Fitting an antibody to a halobacterial output domain

An arginine ends the target chain, offering a long, positively charged side chain and a terminal backbone to hydrogen-bond with. The target was a halobacterial output domain-containing protein from Haloferacales, possibly just one domain of it, and the binder was an antibody Fv. Every structure and outcome here was computed, and none was checked by experiment.

Target sequence: MEASWSSGESTSLAVEILRKIARLEGDDVADLPPLGRTIDVEAVEQVAQTEGTRISFRYLGYEVVVADGQVAINDR

Starting antibody: VH: QVQLVQSGAEVKKPGASVKVSCKASGYTFTSGVIHWVRQAPGQRLEWMGDINPKEGNTGYNQKFKGRVTITRDTSASTAYMELSSLRSEDTAVYYCARRVGGALDSWGQGTLVTVSS VL: DIVMTQSPLSLPVTPGEPASISCRSRQSLGNDPSNTVLAWYLQKPGQSPQLLIYKASNRASGVPDRFSGSGSGTDFTLKISRVEAEDVGVYYCFQREQLPYTFGGGTKLEIK

Modelled complex:
Amino acid sequence: MEASWSSGESTSLAVEILRKIARLEGDDVADLPPLGRTIDVEAVEQVAQTEGTRISFRYLGYEVVVADGQVAINDR
Amino acid sequence: QVQLVQSGAEVKKPGASVKVSCKASGYTFTSGVIHWVRQAPGQRLEWMGDINPKEGNTGYNQKFKGRVTITRDTSASTAYMELSSLRSEDTAVYYCARRVGGALDSWGQGTLVTVSS
Amino acid sequence: DIVMTQSPLSLPVTPGEPASISCRSRQSLGNDPSNTVLAWYLQKPGQSPQLLIYKASNRASGVPDRFSGSGSGTDFTLKISRVEAEDVGVYYCFQREQLPYTFGGGTKLEIK
């Protein structure tokens, strides 16, 4: 059984990434550049729901790792 | 007030190694990333690598090809940078700097390493 | 490596006059010009670098408001609206968008 997503809305994965980076930057989420300028957010979210997958990318100088539905920010 | 105090100047021969320390005070050591940057005489600043002291994970400039090792001792609030197989072109002032958020906002005083035969 | 090119290399200025320092990257540093991870540092004679500007346009704590940063994509500018004697030193731009992180070649600001 697969959950039906609300079409056209922000993804929970993108919100989690932006909140974690906002905390590290000391900014509000609204002040960060849209994540969609860096990556295809929908594609990353779909792949992240697949067991054994790992995606990484850089955003604002951070390494973002998405694996097994989990978000980690490598603060370096 | 944030302070990064580095170990003293060193004179080394080619082929040797040097280990520079960077002792932090005035903040929670594990809350900031420590970067290492060097500056050869009359040259630009050059980024060498960094460490997140909370987790101990590191990143390196591949120019140094594994000659650089960055470590830390959280109980001593100290980061270390070791550069091996020294060459004359490694003569430089070596800086540590703290990053919280987006910028290197506090710098050590620098450590001169001279490599000569 | 992203090459960061600064101009001019040497900038003699009369005190009280404005100064402008350019930093150009060979590749775009990011997709949002207002949040590019680009910083400006001042290294005064005999001193460690000190932070002036982060994320292209934000002044660091304690930095006078005569310093301002701007720019987007590949072109970034540091401006000093009214140069003072204490502003002498070498100015470096620094990108932390892409590994390895790189500095510009520096601009030496001098008093005429």

Numbering runs sequentially along each chain, not by an antibody scheme. H: and L: mark the antibody's heavy and light chains, and unprefixed residues belong to the target.

In the starting model, the heavy chain gathered around that arginine, Arg76, and its neighbors Asn74 and Asp75. The light chain reached Glu25, Asp27, Pro33, Arg37, Arg58 and Leu60, among others. A script chose the substitutions, and each variant was built on and compared with the best design so far, the incumbent.

The first variant, H:K54W, replaced a CDR-H2 lysine that had no lasting contact with the target. It was predicted to impair binding. The complex could not be modelled reliably, so the contacts offered no explanation.

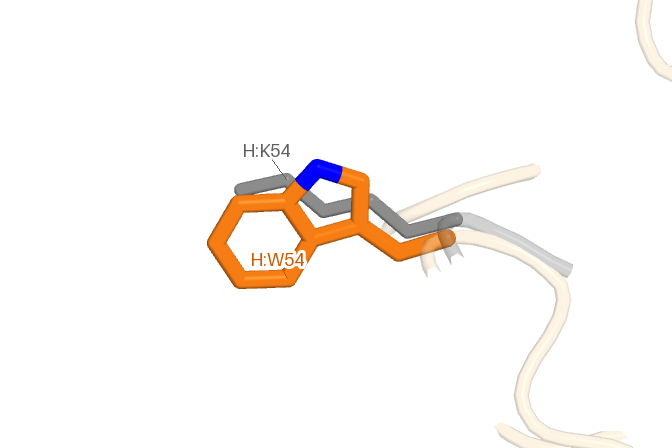
H:K54W, with the old side chain gray and the new one orange; target residues, blue in the close-ups, are too distant to appear here. Dashes in these pictures mark polar contacts in a single prediction; only those that persist from model to model count as bonds in the text.

H:G59D altered a CDR-H2 glycine that only grazed Arg76. Predicted affinity decreased. No dependable binding geometry emerged, so an acid near an arginine was apparently not enough in itself.

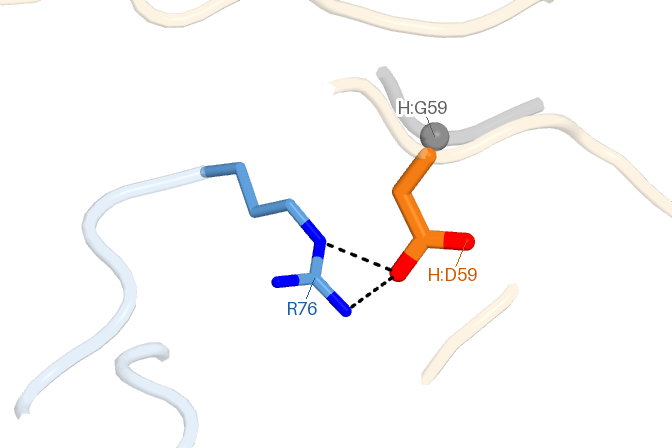
H:G59D beside Arg76.

H:G101S changed a CDR-H3 glycine that brushed Leu24, Glu25 and Tyr62. This was predicted to improve binding, and the variant became the incumbent. The serine formed a backbone-to-backbone hydrogen bond with Glu25 and also bonded to Asp27, a carboxylate well suited to a small hydroxyl donor. The antibody shifted: H:Gly102 bonded to Glu25 and H:Arg99 met Tyr62, while several contacts with Asp75 disappeared. The gain probably reflected both the serine and this reseating.

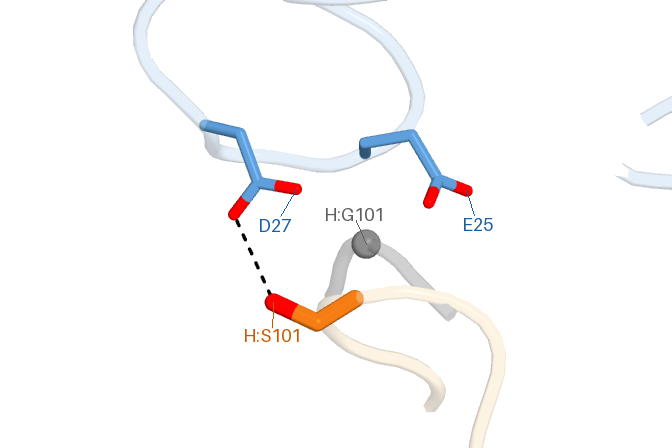
H:G101S with Glu25 and Asp27.

H:D50N and H:N57G came together in CDR-H2. Both original residues lay against Arg76, and H:Asp50 formed a salt bridge with it. Predicted affinity was far lower, and no trustworthy pose was found. Removing a charge and a supporting side chain plausibly left the arginine poorly held, though their shares could not be separated.

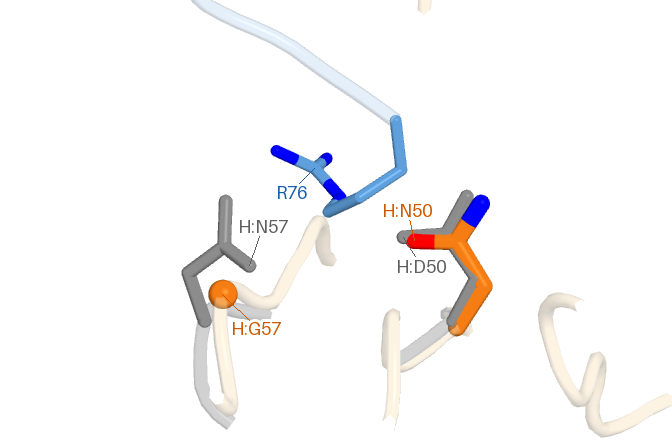
H:D50N and H:N57G around Arg76.

Next, H:G59K was paired with H:R99K. The glycine skimmed Arg76, while the CDR-H3 arginine rested on Tyr62 and hydrogen-bonded to it and to the Arg76 backbone. The pair was predicted to be harmless but no help, and the incumbent stayed. In a different pose, H:Lys59 bridged to Glu25 and leaned on Tyr62, and H:Lys99 bridged to Glu25 and Asp27. One set of interactions seemed to have been traded for another of similar worth.

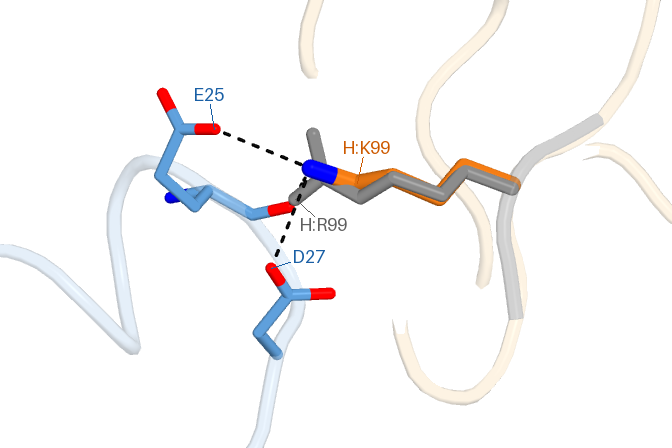
H:R99K with Glu25 and Asp27.

H:S101I and L:R96F put hydrophobic side chains at two polar positions. The serine had bonded to Glu25 and Asp27, and the CDR-L3 arginine had a salt bridge with Glu25 and a hydrogen bond to the Leu60 backbone. The combination was computed to be unfavorable, with the pose left uncertain. Neither new side chain can donate a hydrogen bond, a likely drawback beside carboxylates.

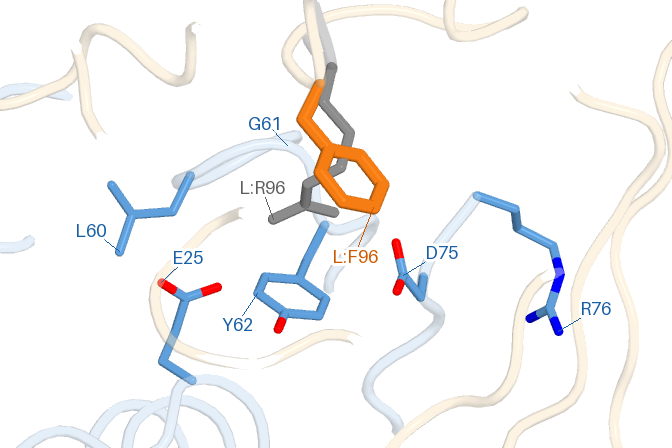
L:R96F among Glu25, Leu60, Tyr62 and their neighbors.

H:R99V and H:V100N changed adjacent CDR-H3 residues, the arginine that held Tyr62 and the Arg76 backbone and a valine in faint contact with Glu25. They were predicted to impair binding severely. No credible complex resulted. Valine lacks the arginine's reach and hydrogen bonding, but the asparagine could also have been responsible.

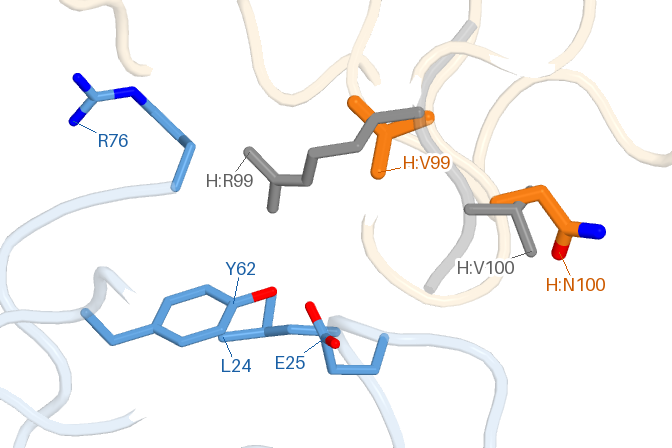
H:R99V and H:V100N near Leu24, Glu25, Tyr62 and Arg76.

H:V33A trimmed a CDR-H1 valine that sat against Arg76. Predicted affinity fell, and the antibody could not be placed with confidence. In this incumbent, the valine's methyl groups may have helped support the arginine.

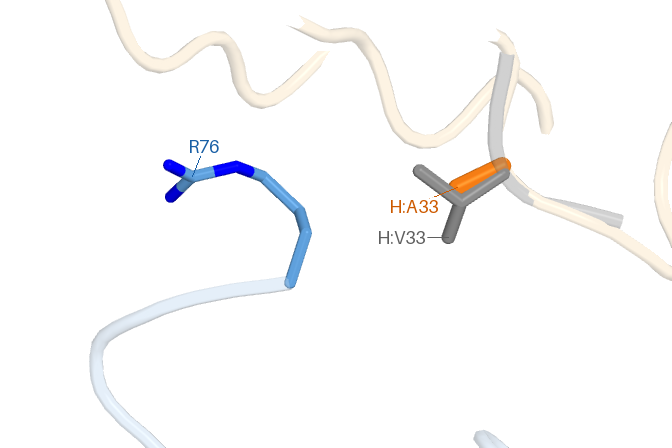
H:V33A next to Arg76.

H:N52Y and L:N35W swapped two asparagines for aromatics. The first, in CDR-H2, touched Arg76; the second, in CDR-L1, lay on Pro33 and hydrogen-bonded to Thr38. Predicted affinity dropped sharply. Without a reliable model, crowding by one or both rings was only a guess.

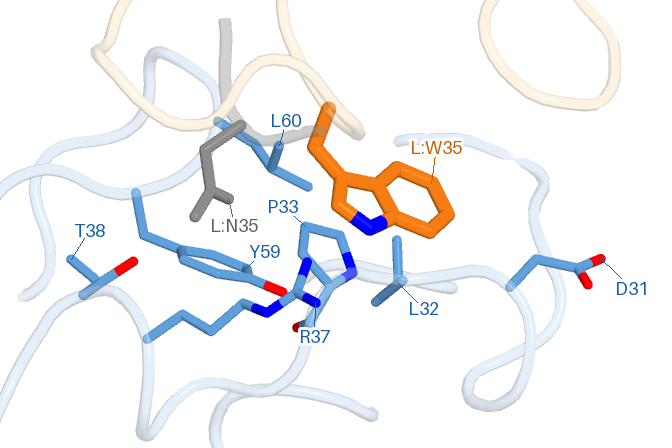
L:N35W near Pro33, Arg37, Thr38 and Leu60.

H:K54W then returned alongside H:N57D. The lysine still had no steady partner, and the asparagine rested against Arg76. Predicted affinity increased, and both substitutions were carried forward. H:Asp57 made a salt bridge with Arg76, and H:Trp54 lay against Arg23, where a broad ring can cover an arginine's flat end and aliphatic stem. H:Gly32 and H:Val33 gained backbone hydrogen bonds to Arg23 and Leu24 in the helix, while L:Lys55 lost its bridges to Glu25 and Asp27. Since the tryptophan alone had been predicted to be harmful, its value may have depended on the aspartate or on the earlier serine.

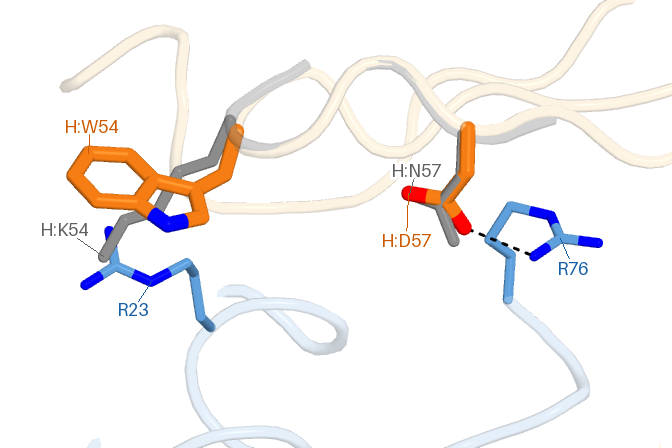
H:N57D and H:K54W with Arg76 and Arg23.

H:V33A reappeared with H:R99H. By now the valine touched Leu24 and Arg76 and bonded to the Leu24 backbone. The arginine lay along Glu25 in a salt bridge and bonded to Tyr62 and the Arg76 backbone. This variant was predicted to improve binding greatly and became the incumbent. H:Ala33 kept both interactions with Leu24, and H:His99 nestled against Leu24 and Glu25, hydrogen-bonding to the latter. H:Glu55 gained salt bridges to Lys20 and Arg23, and H:Asp57 added a backbone hydrogen bond to Arg76, although other contacts with Arg76 were lost. The smaller side chains may have let the helix settle in better. Alanine had been computed to be unfavorable before H:Val33 reached Leu24, so context seemed to matter, and neither substitution could take sole credit.

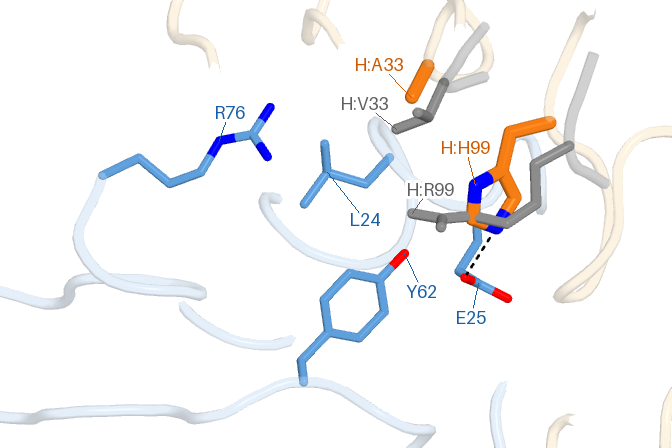
H:R99H and H:V33A with Leu24, Glu25, Tyr62 and Arg76.

H:N52F and H:D57T replaced the asparagine now touching Leu24 and the aspartate that gripped Arg76. Predicted affinity was much lower. The phenylalanine contacted Arg23 and Leu24, but the threonine found no stable partner. H:Ala33 lost its backbone bond to Leu24, H:His99 its contact with that leucine, and H:Glu55 its bridge to Lys20. The ring may have wedged the helix away just as Arg76 lost an acid, and new light-chain bonds did not compensate.

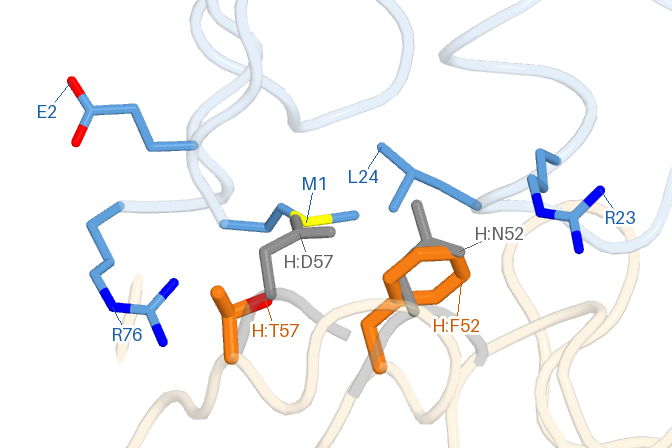
H:N52F and H:D57T near Arg23, Leu24 and Arg76.

H:E55I and H:V100P exchanged the CDR-H2 glutamate bridging Lys20 and Arg23 and a valine at the fringe of Glu25, Gly26 and Asp27. The pair was computed to be strongly unfavorable and yielded no convincing pose. Isoleucine cannot pair with those positive charges, and proline could have distorted CDR-H3.

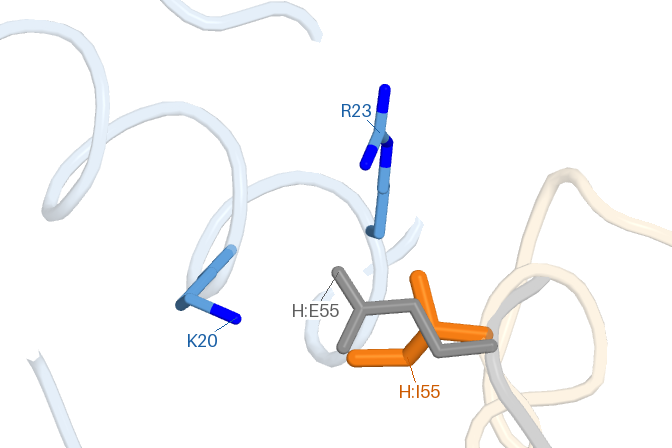
H:E55I facing Lys20 and Arg23.

H:W54A and H:S101G cut back the tryptophan lying on Arg23 and the serine bonded to Glu25 and Asp27. Predicted affinity decreased. The alanine scarcely reached Arg23, and the glycine kept the backbone bond to Glu25 but lost Asp27. That suggested the serine's hydroxyl, the tryptophan's ring or both were contributing, more than new light-chain salt bridges to Arg37 and Arg58 could replace.

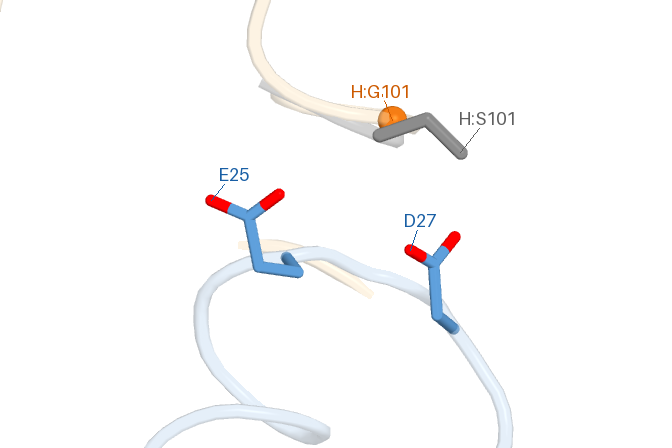
H:S101G with Glu25 and Asp27.

H:S31R and H:D50A changed a CDR-H1 serine that lightly touched Arg23 and Gly26, and the aspartate salt-bridged to Arg76. They were predicted to be very harmful. H:Arg31 gained a bridge to Asp28, but H:Ala50 made no persistent contact, and H:Asp57 also let go of Arg76. A new charge pair at the edge apparently could not make up for releasing the terminal arginine.

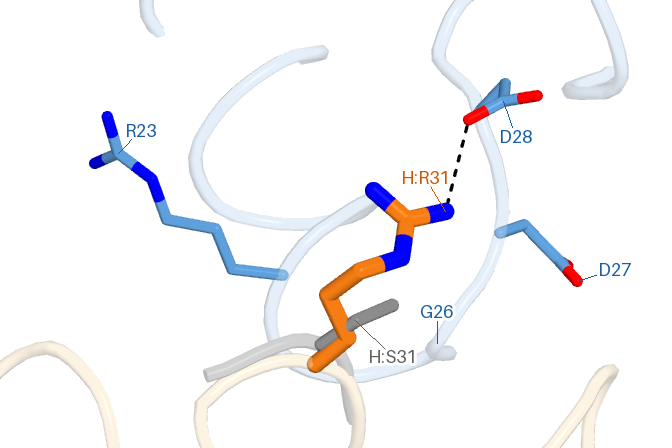
H:S31R near Arg23, Gly26, Asp27 and Asp28.

The best design overall carried H:V33A, H:K54W, H:N57D, H:R99H and H:G101S, with the light chain unchanged. Its interface was modelled with confidence, and its predicted affinity was far higher than at the start.

Final antibody: VH: QVQLVQSGAEVKKPGASVKVSCKASGYTFTSGAIHWVRQAPGQRLEWMGDINPWEGDTGYNQKFKGRVTITRDTSASTAYMELSSLRSEDTAVYYCARHVSGALDSWGQGTLVTVSS VL: DIVMTQSPLSLPVTPGEPASISCRSRQSLGNDPSNTVLAWYLQKPGQSPQLLIYKASNRASGVPDRFSGSGSGTDFTLKISRVEAEDVGVYYCFQREQLPYTFGGGTKLEIK

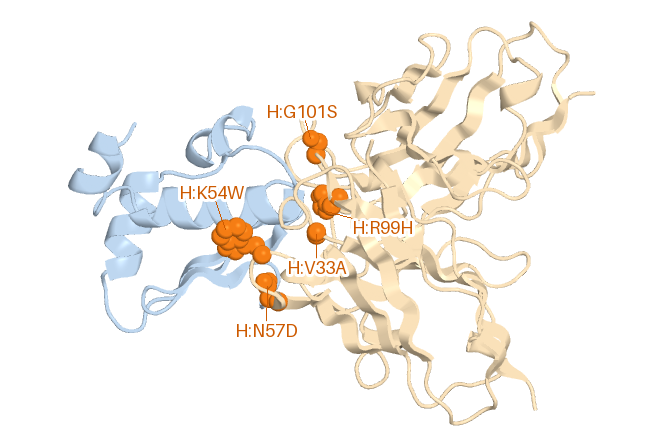
The final complex, with the target pale blue, the antibody pale orange and the substituted side chains as orange spheres.

For this target, the predictions favor matching several charged patches at once. Arg76 takes acids at H:50 and H:57. The helix takes a glutamate at H:55 for Lys20 and Arg23, a tryptophan at H:54 against Arg23, and backbone hydrogen bonds from H:32 and H:33. Around Leu24, the favored combination is compact: alanine at H:33, asparagine at H:52 and histidine at H:99. Glu25 and Asp27 call for hydrogen-bond donors, supplied by that histidine, serine at H:101 and arginine at L:96. The light chain completes the interface along Arg37, Arg58, Leu60, Tyr62 and Asn74.

The predictions argue against neutralizing the acids at H:50, H:55 or H:57, placing an aromatic at H:52, or giving the acidic patch purely hydrophobic partners. Those warnings rest on paired substitutions, so individual blame is uncertain. The tryptophan at H:54 and alanine at H:33 were favored only in combination with other changes, and are best judged together with their neighbors.